Interviewer: The target is an HPt domain-containing protein from Sporomusaceae: MADILEIVIPENAGLQDYRYLLSLTENEITKLTPIISRYKVARGNAKATYDDALSTAKVLAMSTHGLKANHQTMINAVANSDVGVKALKQAWLDAKALEIKAIDRIEQIKGMRDTLKAMLKAEHASY

The starting minibinder is: MKLTKEEEQKGLDILRKQGVDEALEYLADVVVEKTGATDDSIEAVFAYKYLAYKLQIQVGEAELN

The predicted pose of the binder on its target:
């Protein structure tokens, strides 16, 4: 089905509309919860991969440039400049951004749910 | 490194239908073919892991849109 639910409150919404829209928000929250969990795992795995790549690049910097363990500033500079390390760092940062996007989306849906609950309550009071 | 549109689509299809391990195997083959490096070289490993994460992020972006 649709990956992102677009929730629009009709101009002349009544009780039945609010109940329906509330069910859509609950379904979206239920859908997003495991997606966010999966994105958290993916971000963690991307971090571990980046950390491993950086460590490997440091070992290679030492052997390639004849650097000893007390040359940490130069080792770090060489390792962090590696094209592959930079690419994996960006992948980790992009995975973080994706996780944040999903979290922001669920918080937006929760805000809509709170608004719809208030509208439903007000509609009941007007009867 | 960049994938052609055909390679990208095939990688995405494998990722969606089979999973990340199968996508990694495909991407490793692509990197080897494009670079001539062995699949265990550090350069190749960094490249195909990056490409796998890139494809995973594309799938996630589509999921949220």
């Amino acid at each position: 089905m649709a990956d992102i639910l677009e929730i629009v409150i009709p101009e002349n919404a009544g009780l039945q509309d609010y109940r329906y829209l509330l069910s859509l928000t609950e379904n979206e929250i239920t859908k997003l919860t495991p997606i966010i969990s999966r994105y958290k795992v993916a971000r963690g795995n991307a971090k571990a991969t980046y950390d491993d790549a950086l460590s490997t690049a440091k070992v290679l910097a030492m052997s390639t440039h004849g650097l000893k363990a007390n040359h940490q500033t130069m080792i770090n500079a060489v390792a962090n400049s590696d094209v592959g390390v930079k690419a994996l760092k960006q992948a980790w940062l992009d995975a973080k951004a994706l996780e944040i996007k999903a979290i922001d989306r669920i918080e937006q849906i929760k805000g809509m749910r709170d608004t719809l609950k208030a509208m439903l309550k007000a509609e009941h009071a007007s009867y | 490194m960049k994938l052609t549109k055909e390679e990208e689509q095939k990688g995405l299809d494998i990722l969606r239908k089979q999973g990340v391990d199968e996508a990694l195997e495909y991407l490793a083959d692509v990197v080897v073919e494009k670079t001539g490096a062995t699949d265990d070289s550090i350069e190749a490993v960094f490249a195909y892991k990056y490409l796998a994460y890139k494809l995973q992020i594309q799938v996630g972006e589509a999921e949220l849109n």

Designer: Every structure and outcome here is a computer prediction, with nothing measured in a lab.

Interviewer: In which direction does F46→L + Y53→H push predicted binding?

Designer: Binder F46 rests against target A53, G84 and L88. Binder Y53 contacts target N45, A46, T49 and A91, hydrogen-bonding to T49 and the N45 backbone. The prediction moves sharply downward, leaving no reliable placement for the binder. Shrinking both rings may cost packing, but their effects can't be separated.

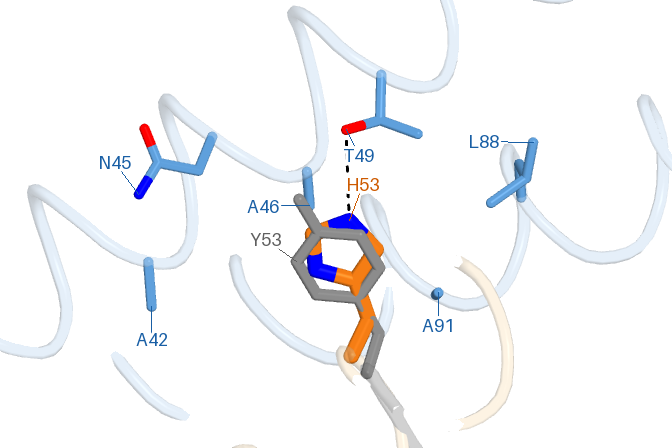
Y53→H is shown with the old side chain gray, the new one orange, and target residues including N45, T49 and A91 blue. Here and below, any dashes link polar atoms that lie close in one sampled model; the text follows the consensus of the predictions, so the two can differ.

Interviewer: How does E61→R stack up against the incumbent, still the starting design?

Designer: Binder E61 only grazes target L98. The variant is predicted to fall far behind, with its position uncertain. Reversing the charge near target K101 could introduce repulsion.

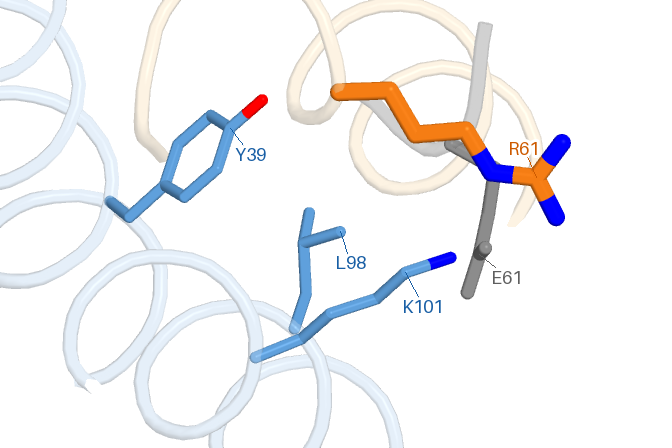
E61→R is overlaid on the incumbent's pose beside target Y39, L98 and K101.

Interviewer: Does A62→L strengthen the binder's modelled hold?

Designer: Binder A62 has no consistent contact with the target. No, predicted binding gets much weaker, and no dependable complex emerges. The contacts don't explain this loss.

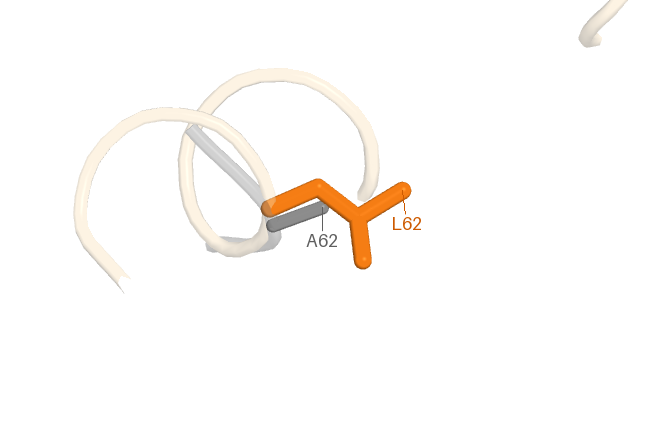
A62→L is shown with no target residue close enough to draw.

Interviewer: Would L64→F be expected to give the target a stronger partner?

Designer: Binder L64 nestles against target Y39, K101 and A102. No, the prediction is a far weaker partner with no settled placement. A rigid aromatic ring may fit poorly where leucine sits.

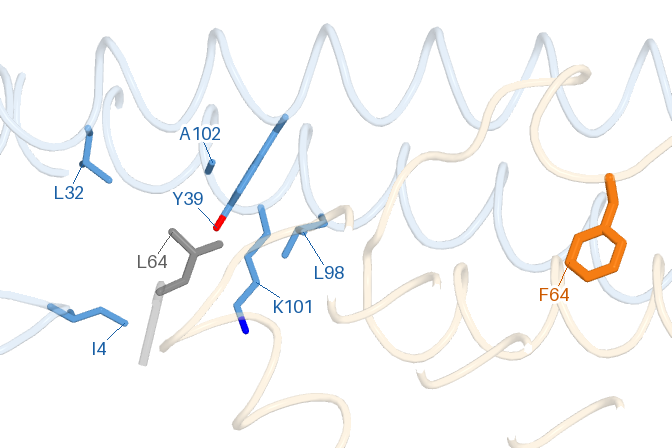
L64→F is overlaid on the incumbent's pose near target Y39, K101 and A102.

Interviewer: Which way does E63→R move the prediction?

Designer: Binder E63 touches target I35, forms a salt bridge with R38 and hydrogen-bonds to Y39. Computed binding drops steeply, and the pose becomes unreliable. Arginine probably turns attraction to target R38 into repulsion.

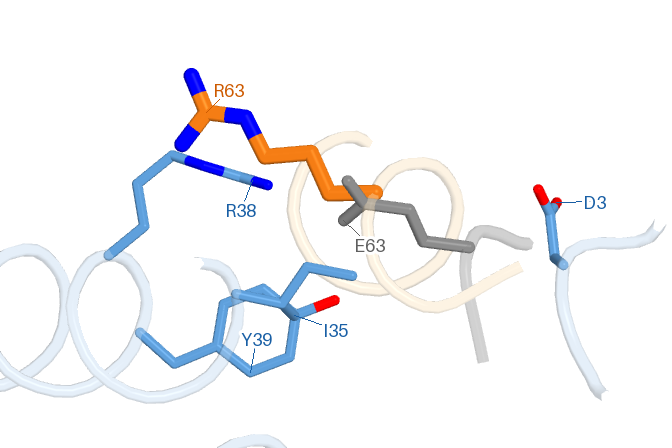
E63→R is overlaid on the incumbent's pose beside target I35, R38 and Y39.

Interviewer: How does E63→Q compare with the incumbent?

Designer: This replaces the same glutamate, the partner of target R38. Predicted binding is far behind, again without a trustworthy pose. Glutamine keeps roughly the same size and can still hydrogen-bond, so both replacements together suggest that the negative charge matters.

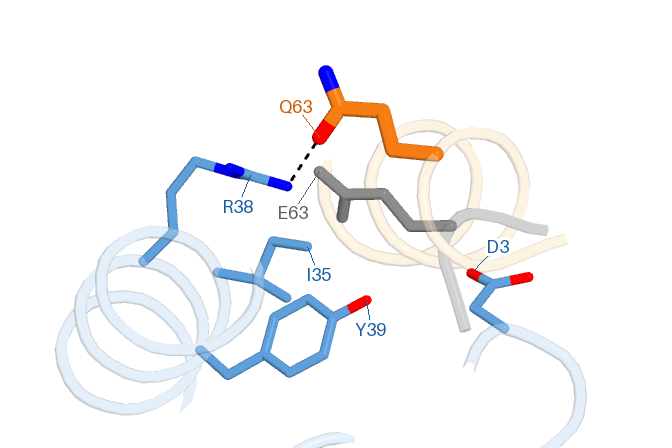
E63→Q is shown with target D3, I35, R38 and Y39.

Interviewer: Does I57→K tighten the modelled grip?

Designer: Binder I57 lies against target A91 and D94. No, the predicted grip is much weaker, and the binder has no clear placement. Lysine might in principle pair with target D94, but putting a charge against the neighboring nonpolar surface probably costs more.

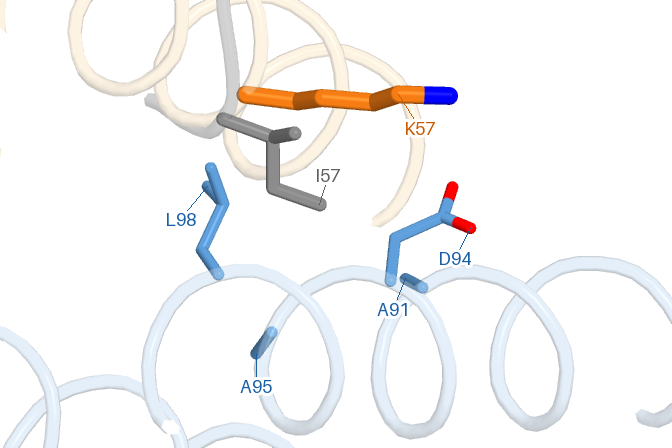
I57→K is shown with target A91, D94, A95 and L98.

Interviewer: Does L64→V make a stronger predicted partner?

Designer: The binder's leucine reaches target Y39, K101 and A102. No, the computed partner is far weaker, with an unresolved pose. Valine is shorter and less favorable in a helix, and either could hurt.

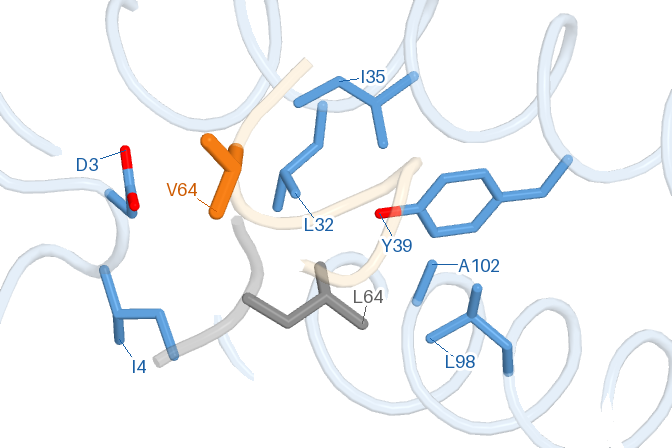
L64→V is overlaid on the incumbent's pose near target I35, Y39 and A102.

Interviewer: Where does L64→K send predicted binding?

Designer: It replaces that same leucine beside target Y39 and K101. The prediction goes far downward, with no reliable complex. Target K101 and R105 may repel lysine. Taken together, the replacements here suggest a need for both leucine's shape and its nonpolar character.

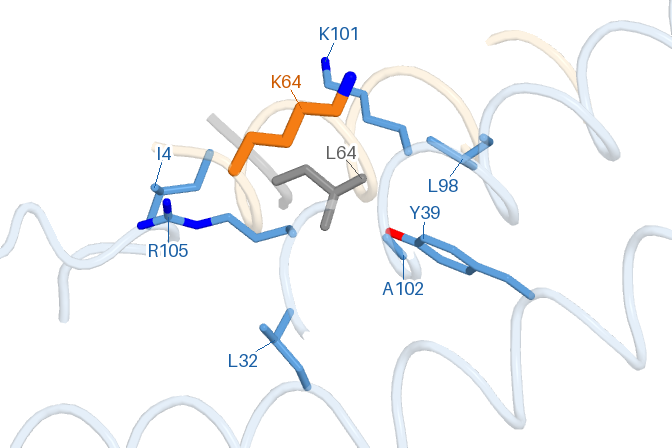
L64→K is overlaid on the incumbent's pose near target Y39, K101 and R105.

Interviewer: How does G60→L stack up against the incumbent?

Designer: Binder G60, in the third helix, hydrogen-bonds through its backbone to target Y39. The variant is far ahead in predicted binding and becomes the incumbent. Leucine keeps that bond and adds side-chain packing against Y39. Elsewhere, binder Y53 loses its hydrogen bond to the target's N45 backbone, and binder E63 loses its bond to target Y39. Covering the aromatic ring, and perhaps steadying the helix, seems to outweigh those losses.

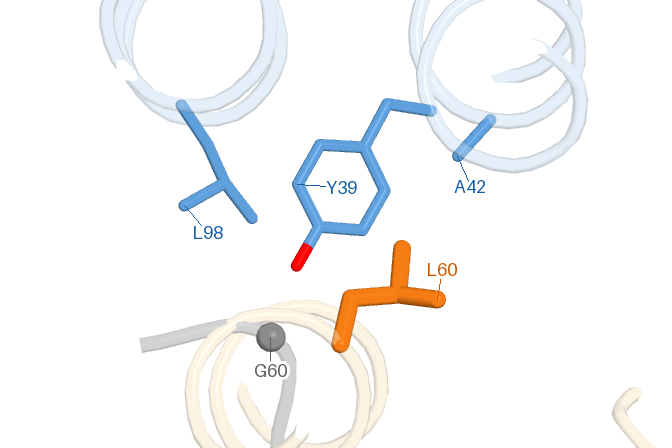
G60→L is shown with target Y39, A42 and L98.

Interviewer: Does adding I57→M strengthen the predicted hold?

Designer: Binder I57 now meets target A91, D94 and A95. No, modelled binding weakens, so isoleucine stays. Methionine retains only the A95 contact. Like lysine, it is long and flexible, which suggests this patch prefers a compact, branched side chain.

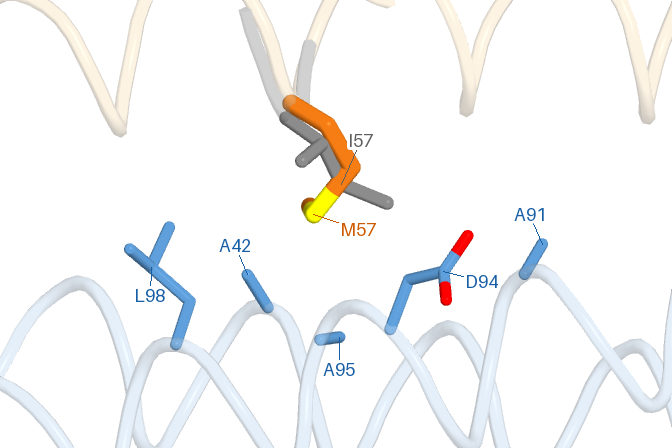
I57→M is shown near target A91, D94, A95 and L98.

Interviewer: Would F46→G offer the target a stronger partner in the predictions?

Designer: In the incumbent, binder F46 spans target A53, T56, D82, G84 and L88. No, a far weaker partner is predicted, with no convincing placement. Glycine removes the entire side chain and may loosen the helix, so an anchor is probably lost.

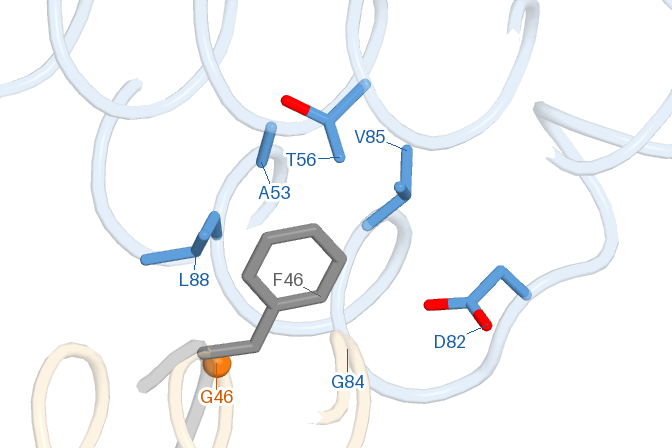
F46→G is shown near target A53, T56, G84 and L88.

Interviewer: In which direction does F46→N + Y53→H push computed binding?

Designer: Binder F46 covers that same patch, while binder Y53 contacts target N45, A46 and T49 and hydrogen-bonds to T49. The prediction moves downward, and the incumbent stays. Histidine preserves those tyrosine contacts, but asparagine reaches only target L88. That points toward lost packing at binder position 46, though neither replacement is isolated.

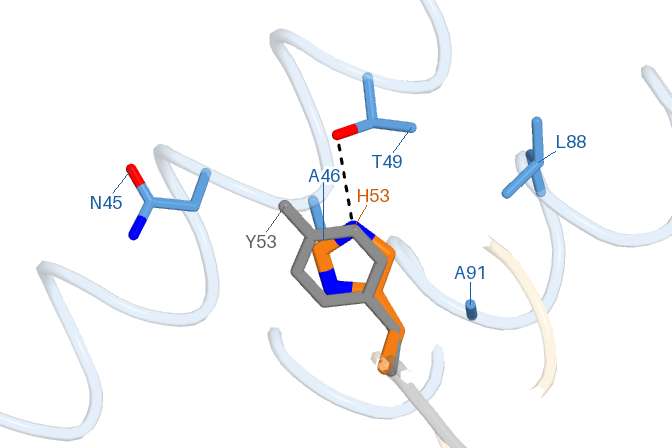
Y53→H is shown near target N45, A46, T49 and A91.

Interviewer: How does Q56→M fare against the incumbent?

Designer: Binder Q56, also in the third helix, just brushes target A42. The variant comes out ahead in predicted binding and is carried forward. Methionine itself makes no lasting target contact. Elsewhere, binder L15 now meets target R38 and binder V20 meets target V41, although binder R16 comes near the like-charged R38. Binder K49 loses contact with target T49, and binder I57 with target A91. The benefit may be indirect, through a shift that engages the binder's first two helices.

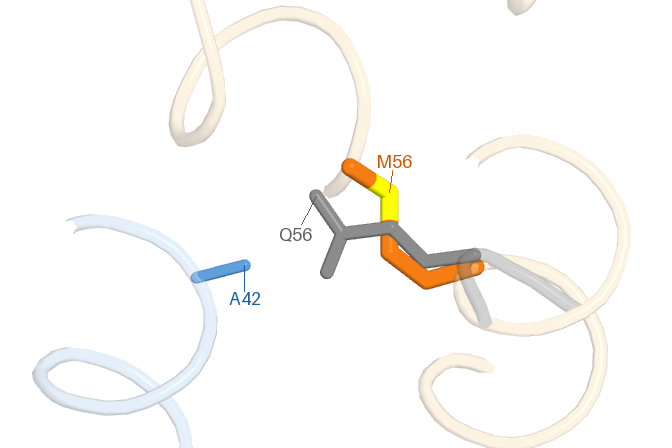
Q56→M is shown with target A42.

Interviewer: Does L60→G improve the modelled hold in this setting?

Designer: Binder L60 now lies against target Y39, A42 and L98, with its backbone bonded to Y39. No, predicted binding gets weaker, so leucine remains. Glycine keeps only the backbone bond. Binder L15, R16 and V20 lose their new contacts, while binder F46 gains target T49 and D52, and binder K49 regains T49. The reversal supports the idea that leucine's side chain fills useful space.

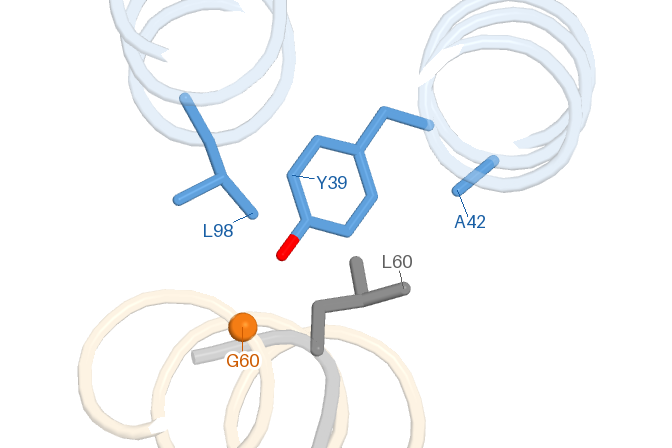
L60→G is shown with target Y39, A42 and L98.

Interviewer: Is Y48→R + Y53→F expected to give a stronger partner than the incumbent?

Designer: Binder Y48 has no persistent target contact. Binder Y53 sits against target N45, A46, T49 and A91, with hydrogen bonds to N45, T49 and the backbone of N45 and A46. Yes, a stronger partner is predicted, and both replacements are kept. Phenylalanine preserves the packing without the hydrogen bonds, arginine makes no regular target contact, and binder K49 returns to target T49. The tyrosine hydroxyl looks dispensable here, but the gain can't be assigned to either replacement alone.

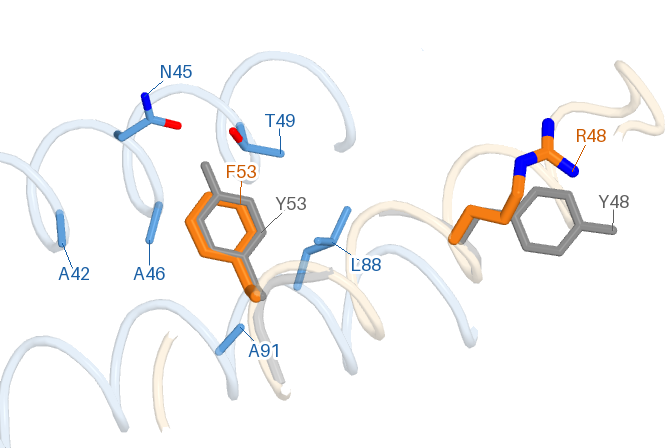
Y48→R + Y53→F is shown with target residues including N45, A46, T49 and A91.

Interviewer: Which design comes out best overall?

Designer: The one carrying Y48→R + Y53→F + Q56→M + G60→L, which is predicted to bind far better than the start and has a confidently modelled interface. Its sequence is: MKLTKEEEQKGLDILRKQGVDEALEYLADVVVEKTGATDDSIEAVFARKYLAFKLMIQVLEAELN

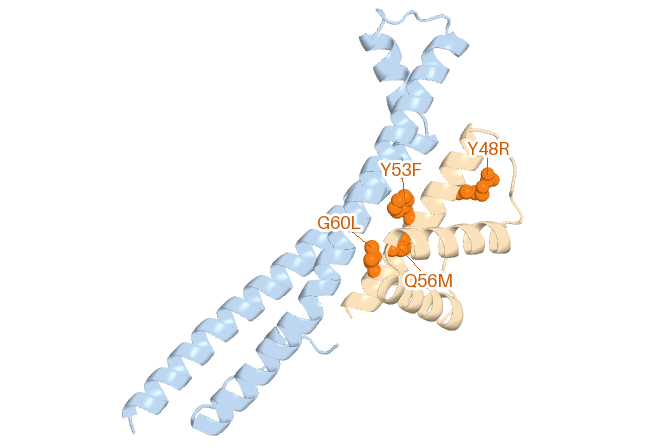
The whole final complex shows the target in pale blue and the binder in pale orange, with side chains that differ from the start as orange spheres.

Interviewer: What does this target want from a binder?

Designer: The predictions favor a largely nonpolar face along the binder's third helix. That means phenylalanine at 46 against target A53, T56 and L88, an aromatic ring at 53 over target N45, A46 and T49, and branched isoleucine at 57 beside target D94 and A95. They also favor leucines at 60 and 64 against target Y39, with a negative charge at 63 facing target R38. Methionine at binder position 56 seems to help indirectly, while arginine at 48 is supported only alongside phenylalanine at 53.

On the binder, the predictions disfavor glycine at 46 or 60, methionine at 57, glutamine at 63, and positive charge at 57, 61, 63 or 64. They also argue against leucine at 62 and phenylalanine or valine at 64, though the evidence for positions 61 to 64 comes only from the starting design.